Minibinder variants against a Terribacillus DUF3885 domain-containing protein

The target was a DUF3885 domain-containing protein from Terribacillus.

Target sequence: MHFSITQLDLFDSDSTIYFQAPASHRLRIATSHFEDHSNLPILRDFVHSIFSVNTHISMTGFIGYYIGSKRIWDRQYLKNSIKLSNWTETYVHDEEGGRYIYMTVKNITTENVNALCKQTAQGRKCSSLMFYTEDRVFQISADVFDLVMTDERQLSNLCTKFYPWIDTYYPNIKTM

Starting binder sequence: MIVIDVTDDDGNVYRFTFPKLYVDDDGDIEYDEDYESTAPYANSRKVRKLLFRALLEVAKELR

Predicted starting complex, target first:
Amino acid sequence: MHFSITQLDLFDSDSTIYFQAPASHRLRIATSHFEDHSNLPILRDFVHSIFSVNTHISMTGFIGYYIGSKRIWDRQYLKNSIKLSNWTETYVHDEEGGRYIYMTVKNITTENVNALCKQTAQGRKCSSLMFYTEDRVFQISADVFDLVMTDERQLSNLCTKFYPWIDTYYPNIKTM
Amino acid sequence: MIVIDVTDDDGNVYRFTFPKLYVDDDGDIEYDEDYESTAPYANSRKVRKLLFRALLEVAKELR
């Protein structure tokens, strides 16, 4: 099987990146593990294992909704964690004539990613955000952190390193 | 303070409480990030769309 993250639809309204990827290319960690502050160093290690300090990271996040002639902004959760400049908007049509508004920002730092993960784990509001490079997509949501990678070996290494925290509810790779 | 209840197709009710909700100079609806919700998993696009439609109706009364 040949999989690449270029096959993912980041804007799919019905399927997250986790469910779009084969089991050998994905992992999931429940955010609830990091309500316990003693586990925050593990979260940081996880984020830095995905994105080294010098990695060029893009972020795509939901920031609002547009229907008729009116916009509703849902972007204040980014205000304290990320400086928003030089960004682009993508409008994703819904079934009822409105459009979801996504923004994409380049040059996100690994520390920005860590801060947003920590914010989510602390129960602060955080819309679904996707952080990506050429070969991986990391998605944060209210209840899970999802990672999809093109490189199966690198994913497997992360699964081994973070084994106690990886969700196993859905089938992983069958290896014999 | 504005309280909004939305109900999804399965009958689940989600309550949103906005300490600060306003219409900005461009006519766009804005709210503070410190609003409360009874259902953190209500981040689905469908539930969020129900909220946004309700916010549009409420914004007409904020004038």

All structures and outcomes here were computed predictions, and none came from an assay.

The first variant, F52Y, came out ahead of the starting design in the prediction. Binder helix residue F52 had rested against the target's F62, Y65 and I72. Tyrosine kept those contacts and added a hydrogen bond to target D74, so its hydroxyl probably satisfied a polar group at the edge of a hydrophobic patch. This variant became the reference.

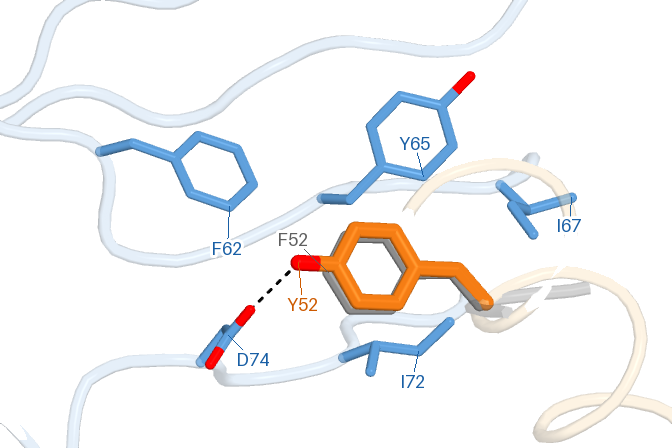
F52Y with target F62, Y65, I67, I72 and D74, with the old side chain in gray, the new one in orange and target residues in blue. Throughout, dashed lines are the polar contacts of just the one model drawn; the text counts only contacts that most of the models share.

E33A was predicted to be deleterious. The loop glutamate had no consistent contact, and alanine only grazed target C126. The binder shifted, gaining some contacts but losing those of its Y35, Y41 and R45 with target K125, A142 and Y100, respectively. The local change did not explain the shift, and the reference stayed.

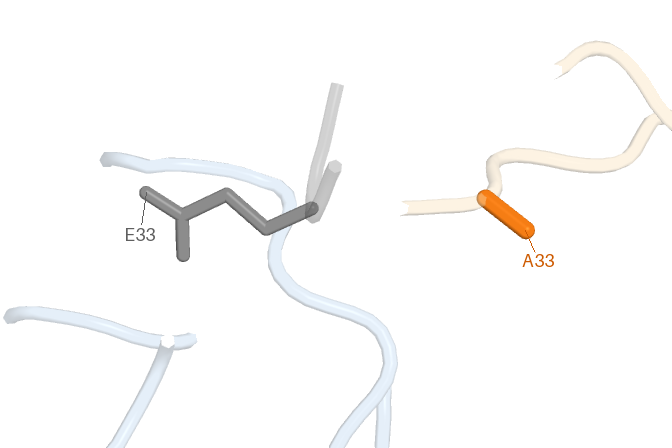
E33A, with the old binder laid onto the new pose and no target residue close enough to draw.

E33A/L56D fell far behind in the prediction and was dropped. Binder helix residue L56 had lain against target I67 and K70, but the variant could not be placed reliably. Removing a hydrophobic contact may have compounded the effect of E33A in this background.

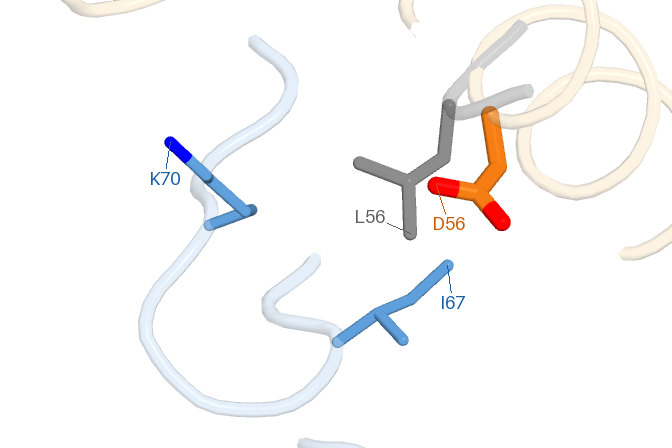
L56D near target I67 and K70, with the variant laid onto the earlier design's pose.

Y41F was predicted to bind worse and was not kept. The loop tyrosine had leaned on target A142, which phenylalanine hardly reached, and binder K49 lost contact with target Y65. Why removing the hydroxyl mattered was unclear.

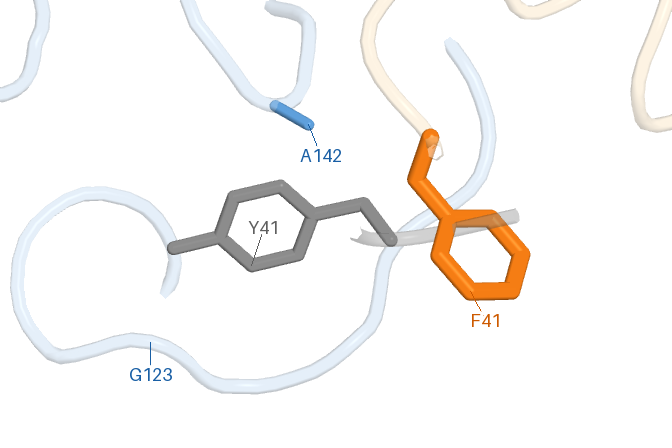
Y41F with target G123 and A142.

F16Y/L21I/E33A/S37T was predicted to be beneficial, and all four edits entered the reference. None of the old residues had a consistent target contact, nor did the new Y16 or I21. A33 now sat against target Q76, and T37 brushed target K125. Since E33A alone had been unfavorable, its effect seemed to depend on the accompanying edits, though none could be credited individually.

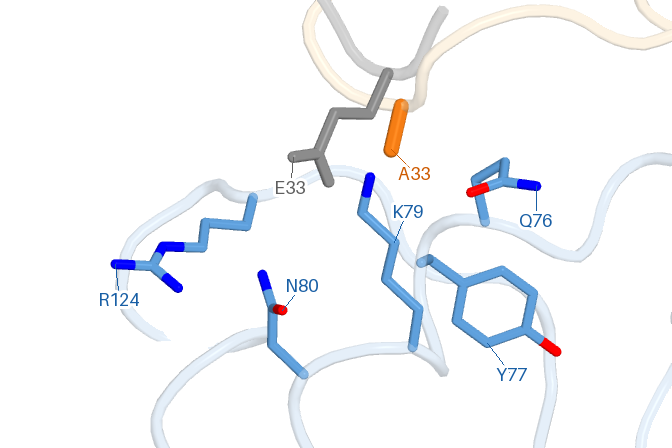
E33A with target Q76, Y77, K79, N80 and R124.

D28E/I29M/K49T/L56K was predicted to bind far worse and was discarded, with no dependable pose. In the reference, binder D28 formed a salt bridge with target R71, while I29 paired its backbone with target R71 and W73. On the binder's helix, K49 bridged to target D94 and E96. Threonine could not supply that charge, and K56 would bring a positive charge near target K70. Either could have contributed.

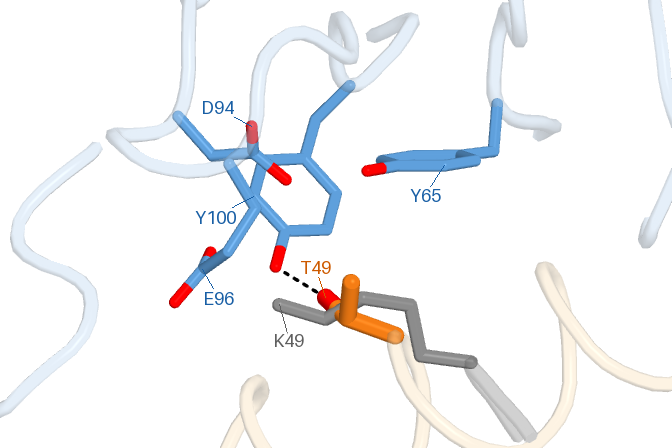
K49T with target Y65, D94, E96 and Y100.

A33L/Y35L also came out far behind in the prediction and was set aside. Binder A33 and Y35 had held their loop against target Q76 and K125, respectively, and the variant had no trustworthy placement. Losing an aromatic ring beside the lysine may have mattered, but the edits were not separated.

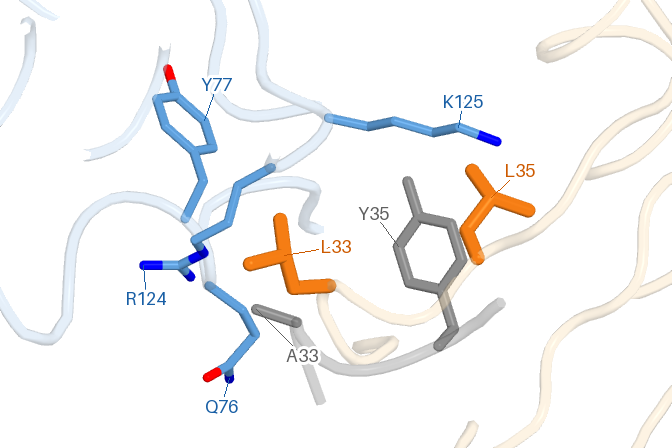
A33L/Y35L with target Q76, Y77, R124 and K125.

For I29L/R48H, the prediction was strongly deleterious, so the reference stood. L29 preserved the backbone pairing and the contact with target I72. Binder R48, however, had made a salt bridge to target D74 and a hydrogen bond to target S127, whereas the shorter, mostly neutral histidine only skimmed target K125. Binder K49 also lost its bridge to target E96. These changes made R48H the likelier cause.

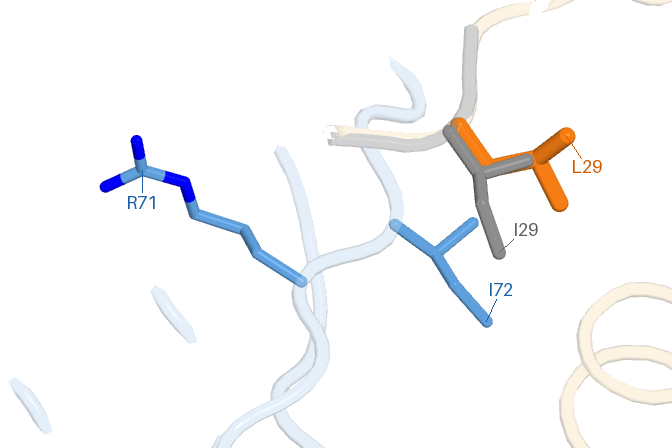
I29L with target R71 and I72.

Y22D/I29E was predicted to bind much worse and was not adopted. Binder Y22 had only a marginal contact with target Q76, while I29 covered target I72 from the paired strand. No reliable complex emerged, plausibly because a carboxylate was a poor partner for that hydrophobic side chain.

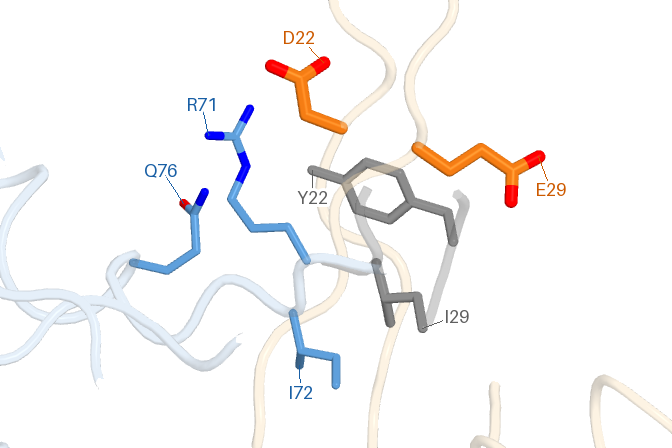
Y22D/I29E near target R71, I72 and Q76, with the variant laid onto the earlier design's pose.

I29L/E30P trailed far behind in the prediction and was rejected. Binder E30 had rested on target W73, bridged to R75 and hydrogen-bonded to Q76, but proline merely grazed target R71. The pose moved, L29 lost its backbone hydrogen bonds, and binder D28 traded its salt bridge with target R71 for one with K70. Because L29 had kept the pairing in I29L/R48H, proline, which fits poorly into strands, was the more probable culprit.

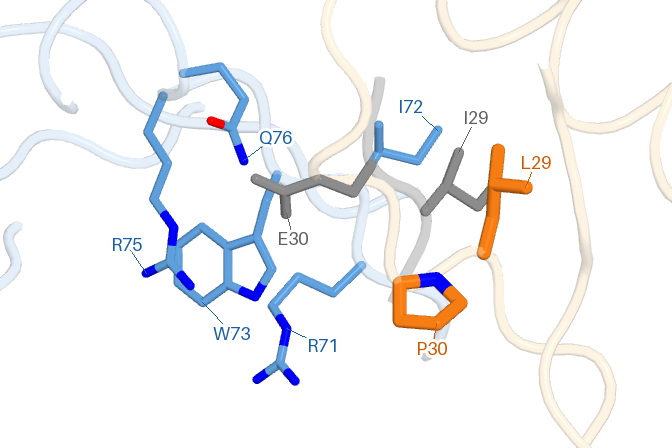
I29L/E30P with target R71, I72, W73, R75 and Q76.

D24M/D28Q/Y41E/Y52K was predicted to be highly deleterious and went no further. Its binding mode was unresolved. The edits replaced a residue that just reached target W73, removed the charge facing target R71, changed the contact with target A142, and put lysine where a ring had met target F62, Y65 and I72. The last seemed especially costly, although it was not isolated.

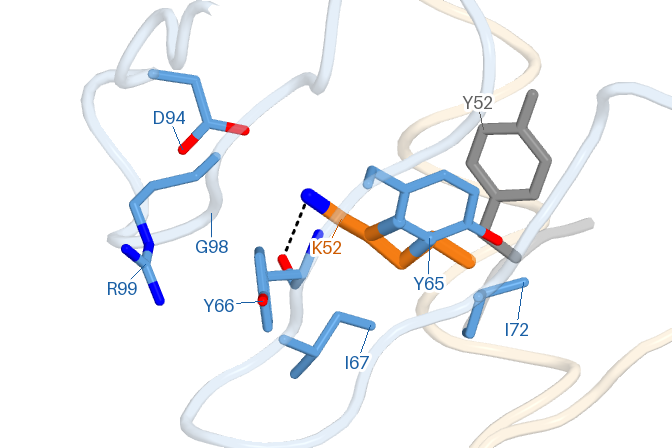
Y52K with target Y65, Y66, I67, I72, D94, G98 and R99.

D28N/A33F was predicted to be about neutral, and the reference was unchanged. N28 gave up the salt bridge to target R71 and the contacts with W73, but still lay against R71 and hydrogen-bonded to its backbone. F33 extended the alanine's contact with target Q76 to Y77 and K125. Gains and losses may have canceled, or both edits may have been mild.

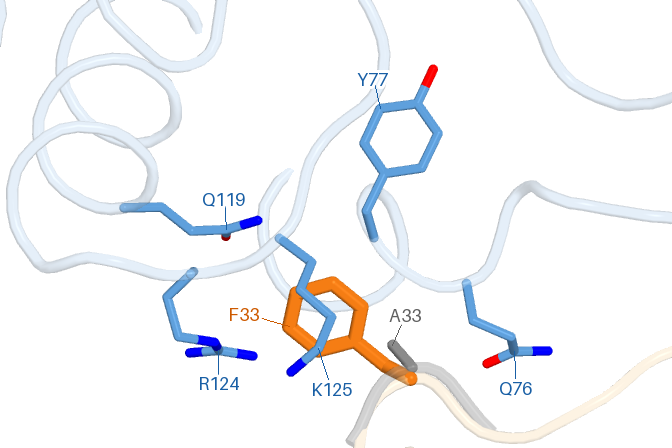
A33F with target Q76, Y77, Q119, R124 and K125.

R45S came out level in the prediction and was not carried forward. The helix arginine had lain against target S13 and Y100, while serine retained only a faint contact with Y100. Those contacts apparently contributed little.

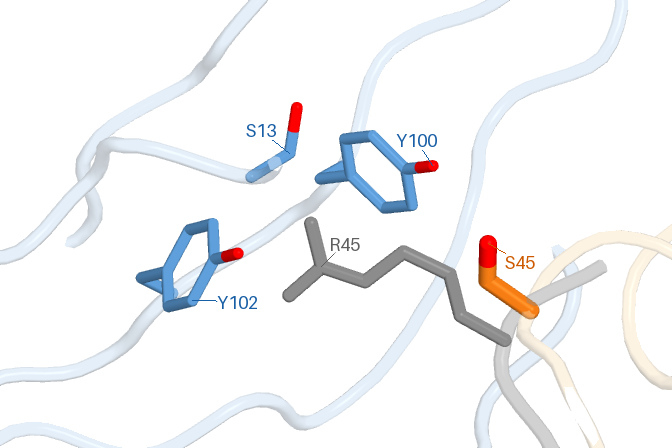
R45S with target S13, Y100 and Y102.

N43G/L56D was predicted to bind better and became the reference. Binder position 43 had no lasting contact before or after. D56 kept the leucine's contact with target I67 and formed a salt bridge with K70. Binder Y35 gained a backbone hydrogen bond to target K125, while binder D28 let go of target W73. The new charge pair was a plausible benefit, but L56D had also been in a variant that fell far behind, so N43G or the edits adopted since then probably mattered.

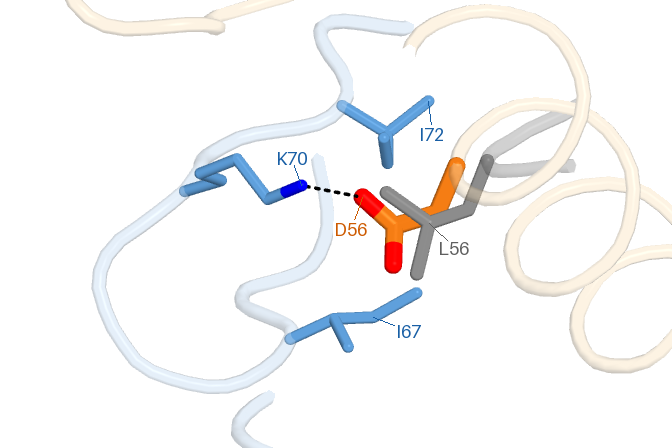
L56D with target I67, K70 and I72.

Y41G came out ahead in the prediction and was kept. The tyrosine's contact with target A142 gave way to slight contacts with C126 and A142, and binder K49 lost a hydrogen bond to target Y100. The contacts did not explain the gain. Glycine may have let the loop relax in a way that neither tyrosine nor phenylalanine allowed.

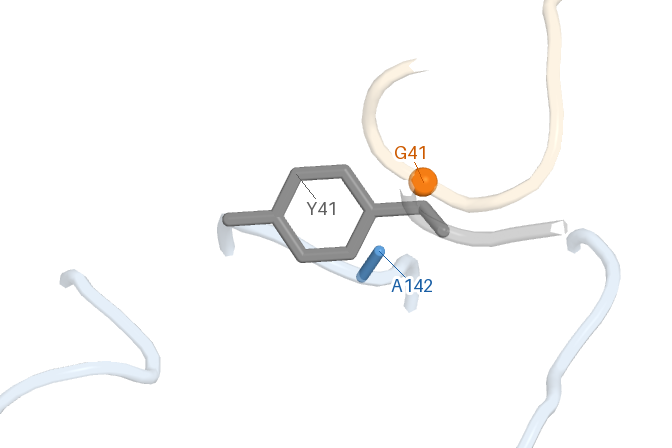
Y41G with target A142.

E30F/K60Y was predicted to bind far worse and was left out. F30 scarcely reached target W73 and lost the glutamate's salt bridge to R75 and hydrogen bond to Q76. Y60 removed a positive charge near target K70 but made no consistent contact. As with E30P, losing the glutamate's interactions was a likely cause.

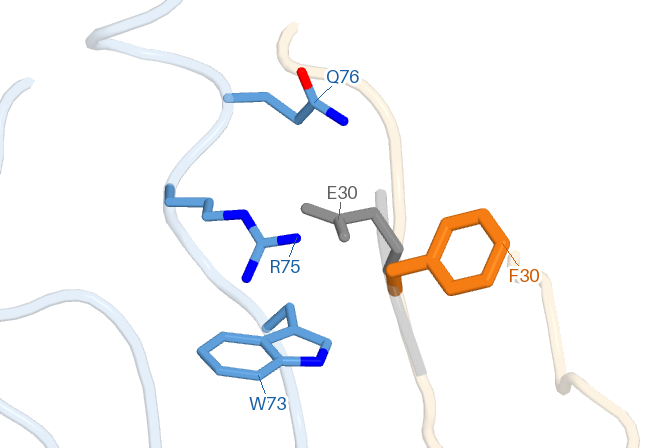
E30F with target W73, R75 and Q76.

Y52E was predicted to be severely deleterious, so tyrosine stayed. The model could no longer dock the binder with confidence. Glutamate would remove the ring from target F62, Y65 and I72 and bring a negative charge toward D74. Together with the variant containing Y52K, this suggested a need for an uncharged aromatic residue.

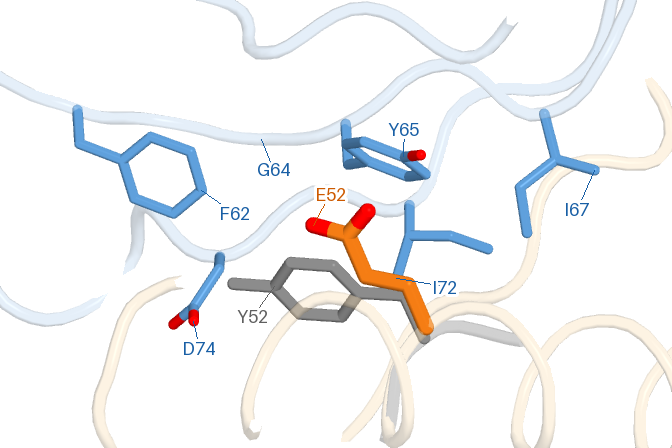
Y52E near target F62, G64, Y65, I67, I72 and D74, with the variant laid onto the earlier design's pose.

A33G came out behind in the prediction, and alanine was retained. Glycine weakened the contact with target Q76. Binder Y31 moved onto that residue, but binder E30 lost its close fit against target R75 and Q76, and binder Y35 lost its backbone bond to target K125. The methyl group may have helped to hold the loop in position.

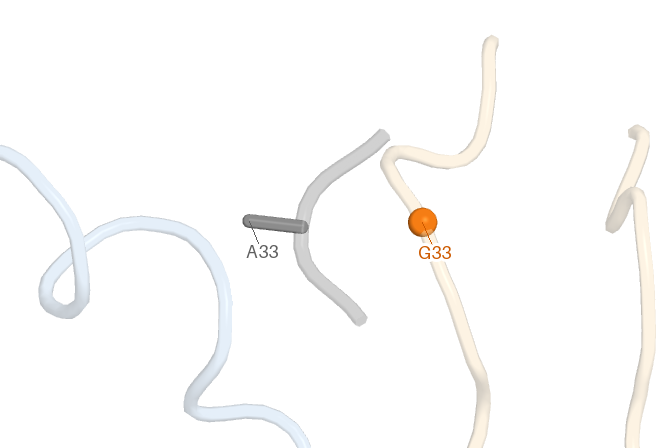
A33G, with the old binder laid onto the new pose and no target residue close enough to draw.

M1E/R63S was predicted to be beneficial and was adopted. Neither terminal position made a persistent contact, but binder R63 had been near the similarly charged target K70. Serine may have relieved that repulsion, and both edits made the binder more negative, so their shares were unknown.

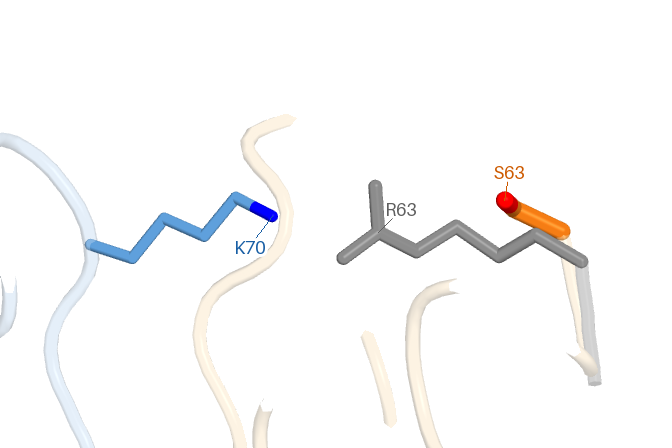
R63S with target K70.

That variant was the best overall, with a confident modelled interface and much better predicted binding than the start. It carried M1E/F16Y/L21I/E33A/S37T/Y41G/N43G/F52Y/L56D/R63S.

Final binder sequence: EIVIDVTDDDGNVYRYTFPKIYVDDDGDIEYDADYETTAPGAGSRKVRKLLYRALDEVAKELS

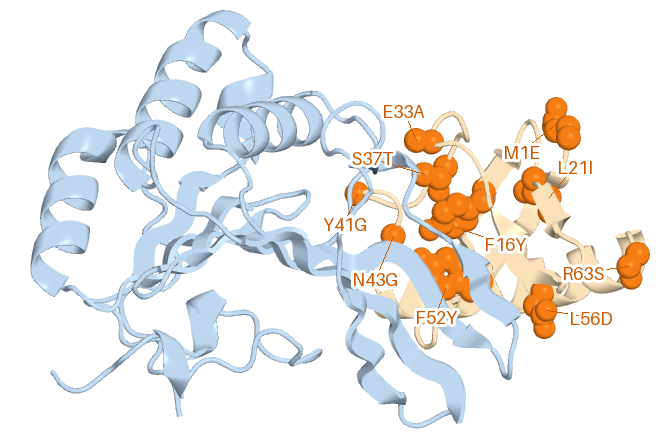
The whole final complex, with the target in pale blue, the binder in pale orange and side chains that differ from the start as orange spheres.

The predictions favored a binder strand at positions 28–30 paired with target R71–W73, with a hydrophobic residue at 29 against target I72 and glutamate at 30 reaching target R75 and Q76. On the binder's helix, they favored tyrosine at 52, covering target F62, Y65 and I72 while bonding to D74. The best design also matched charges, with binder R48 facing target D74, binder K49 and R53 facing the target's D94/E96 patch, and binder D28 and D56 facing target R71 and K70, respectively. Support for these pairs came from modelled contacts and combined edits, and the charge at 28 appeared dispensable alongside A33F.

In the binder's loop, the predictions favored glycine at 41 and alanine over glycine at 33, with Y35 retained against target K125. Positions 33 and 56 depended on context, and binder R45 was replaceable. The changes to avoid were glutamate at 52 and, on evidence from combined edits, lysine at 52, a charge at 29, proline or phenylalanine at 30, loss of the positive charge at 48 or 49, and extra positive charge near target K70.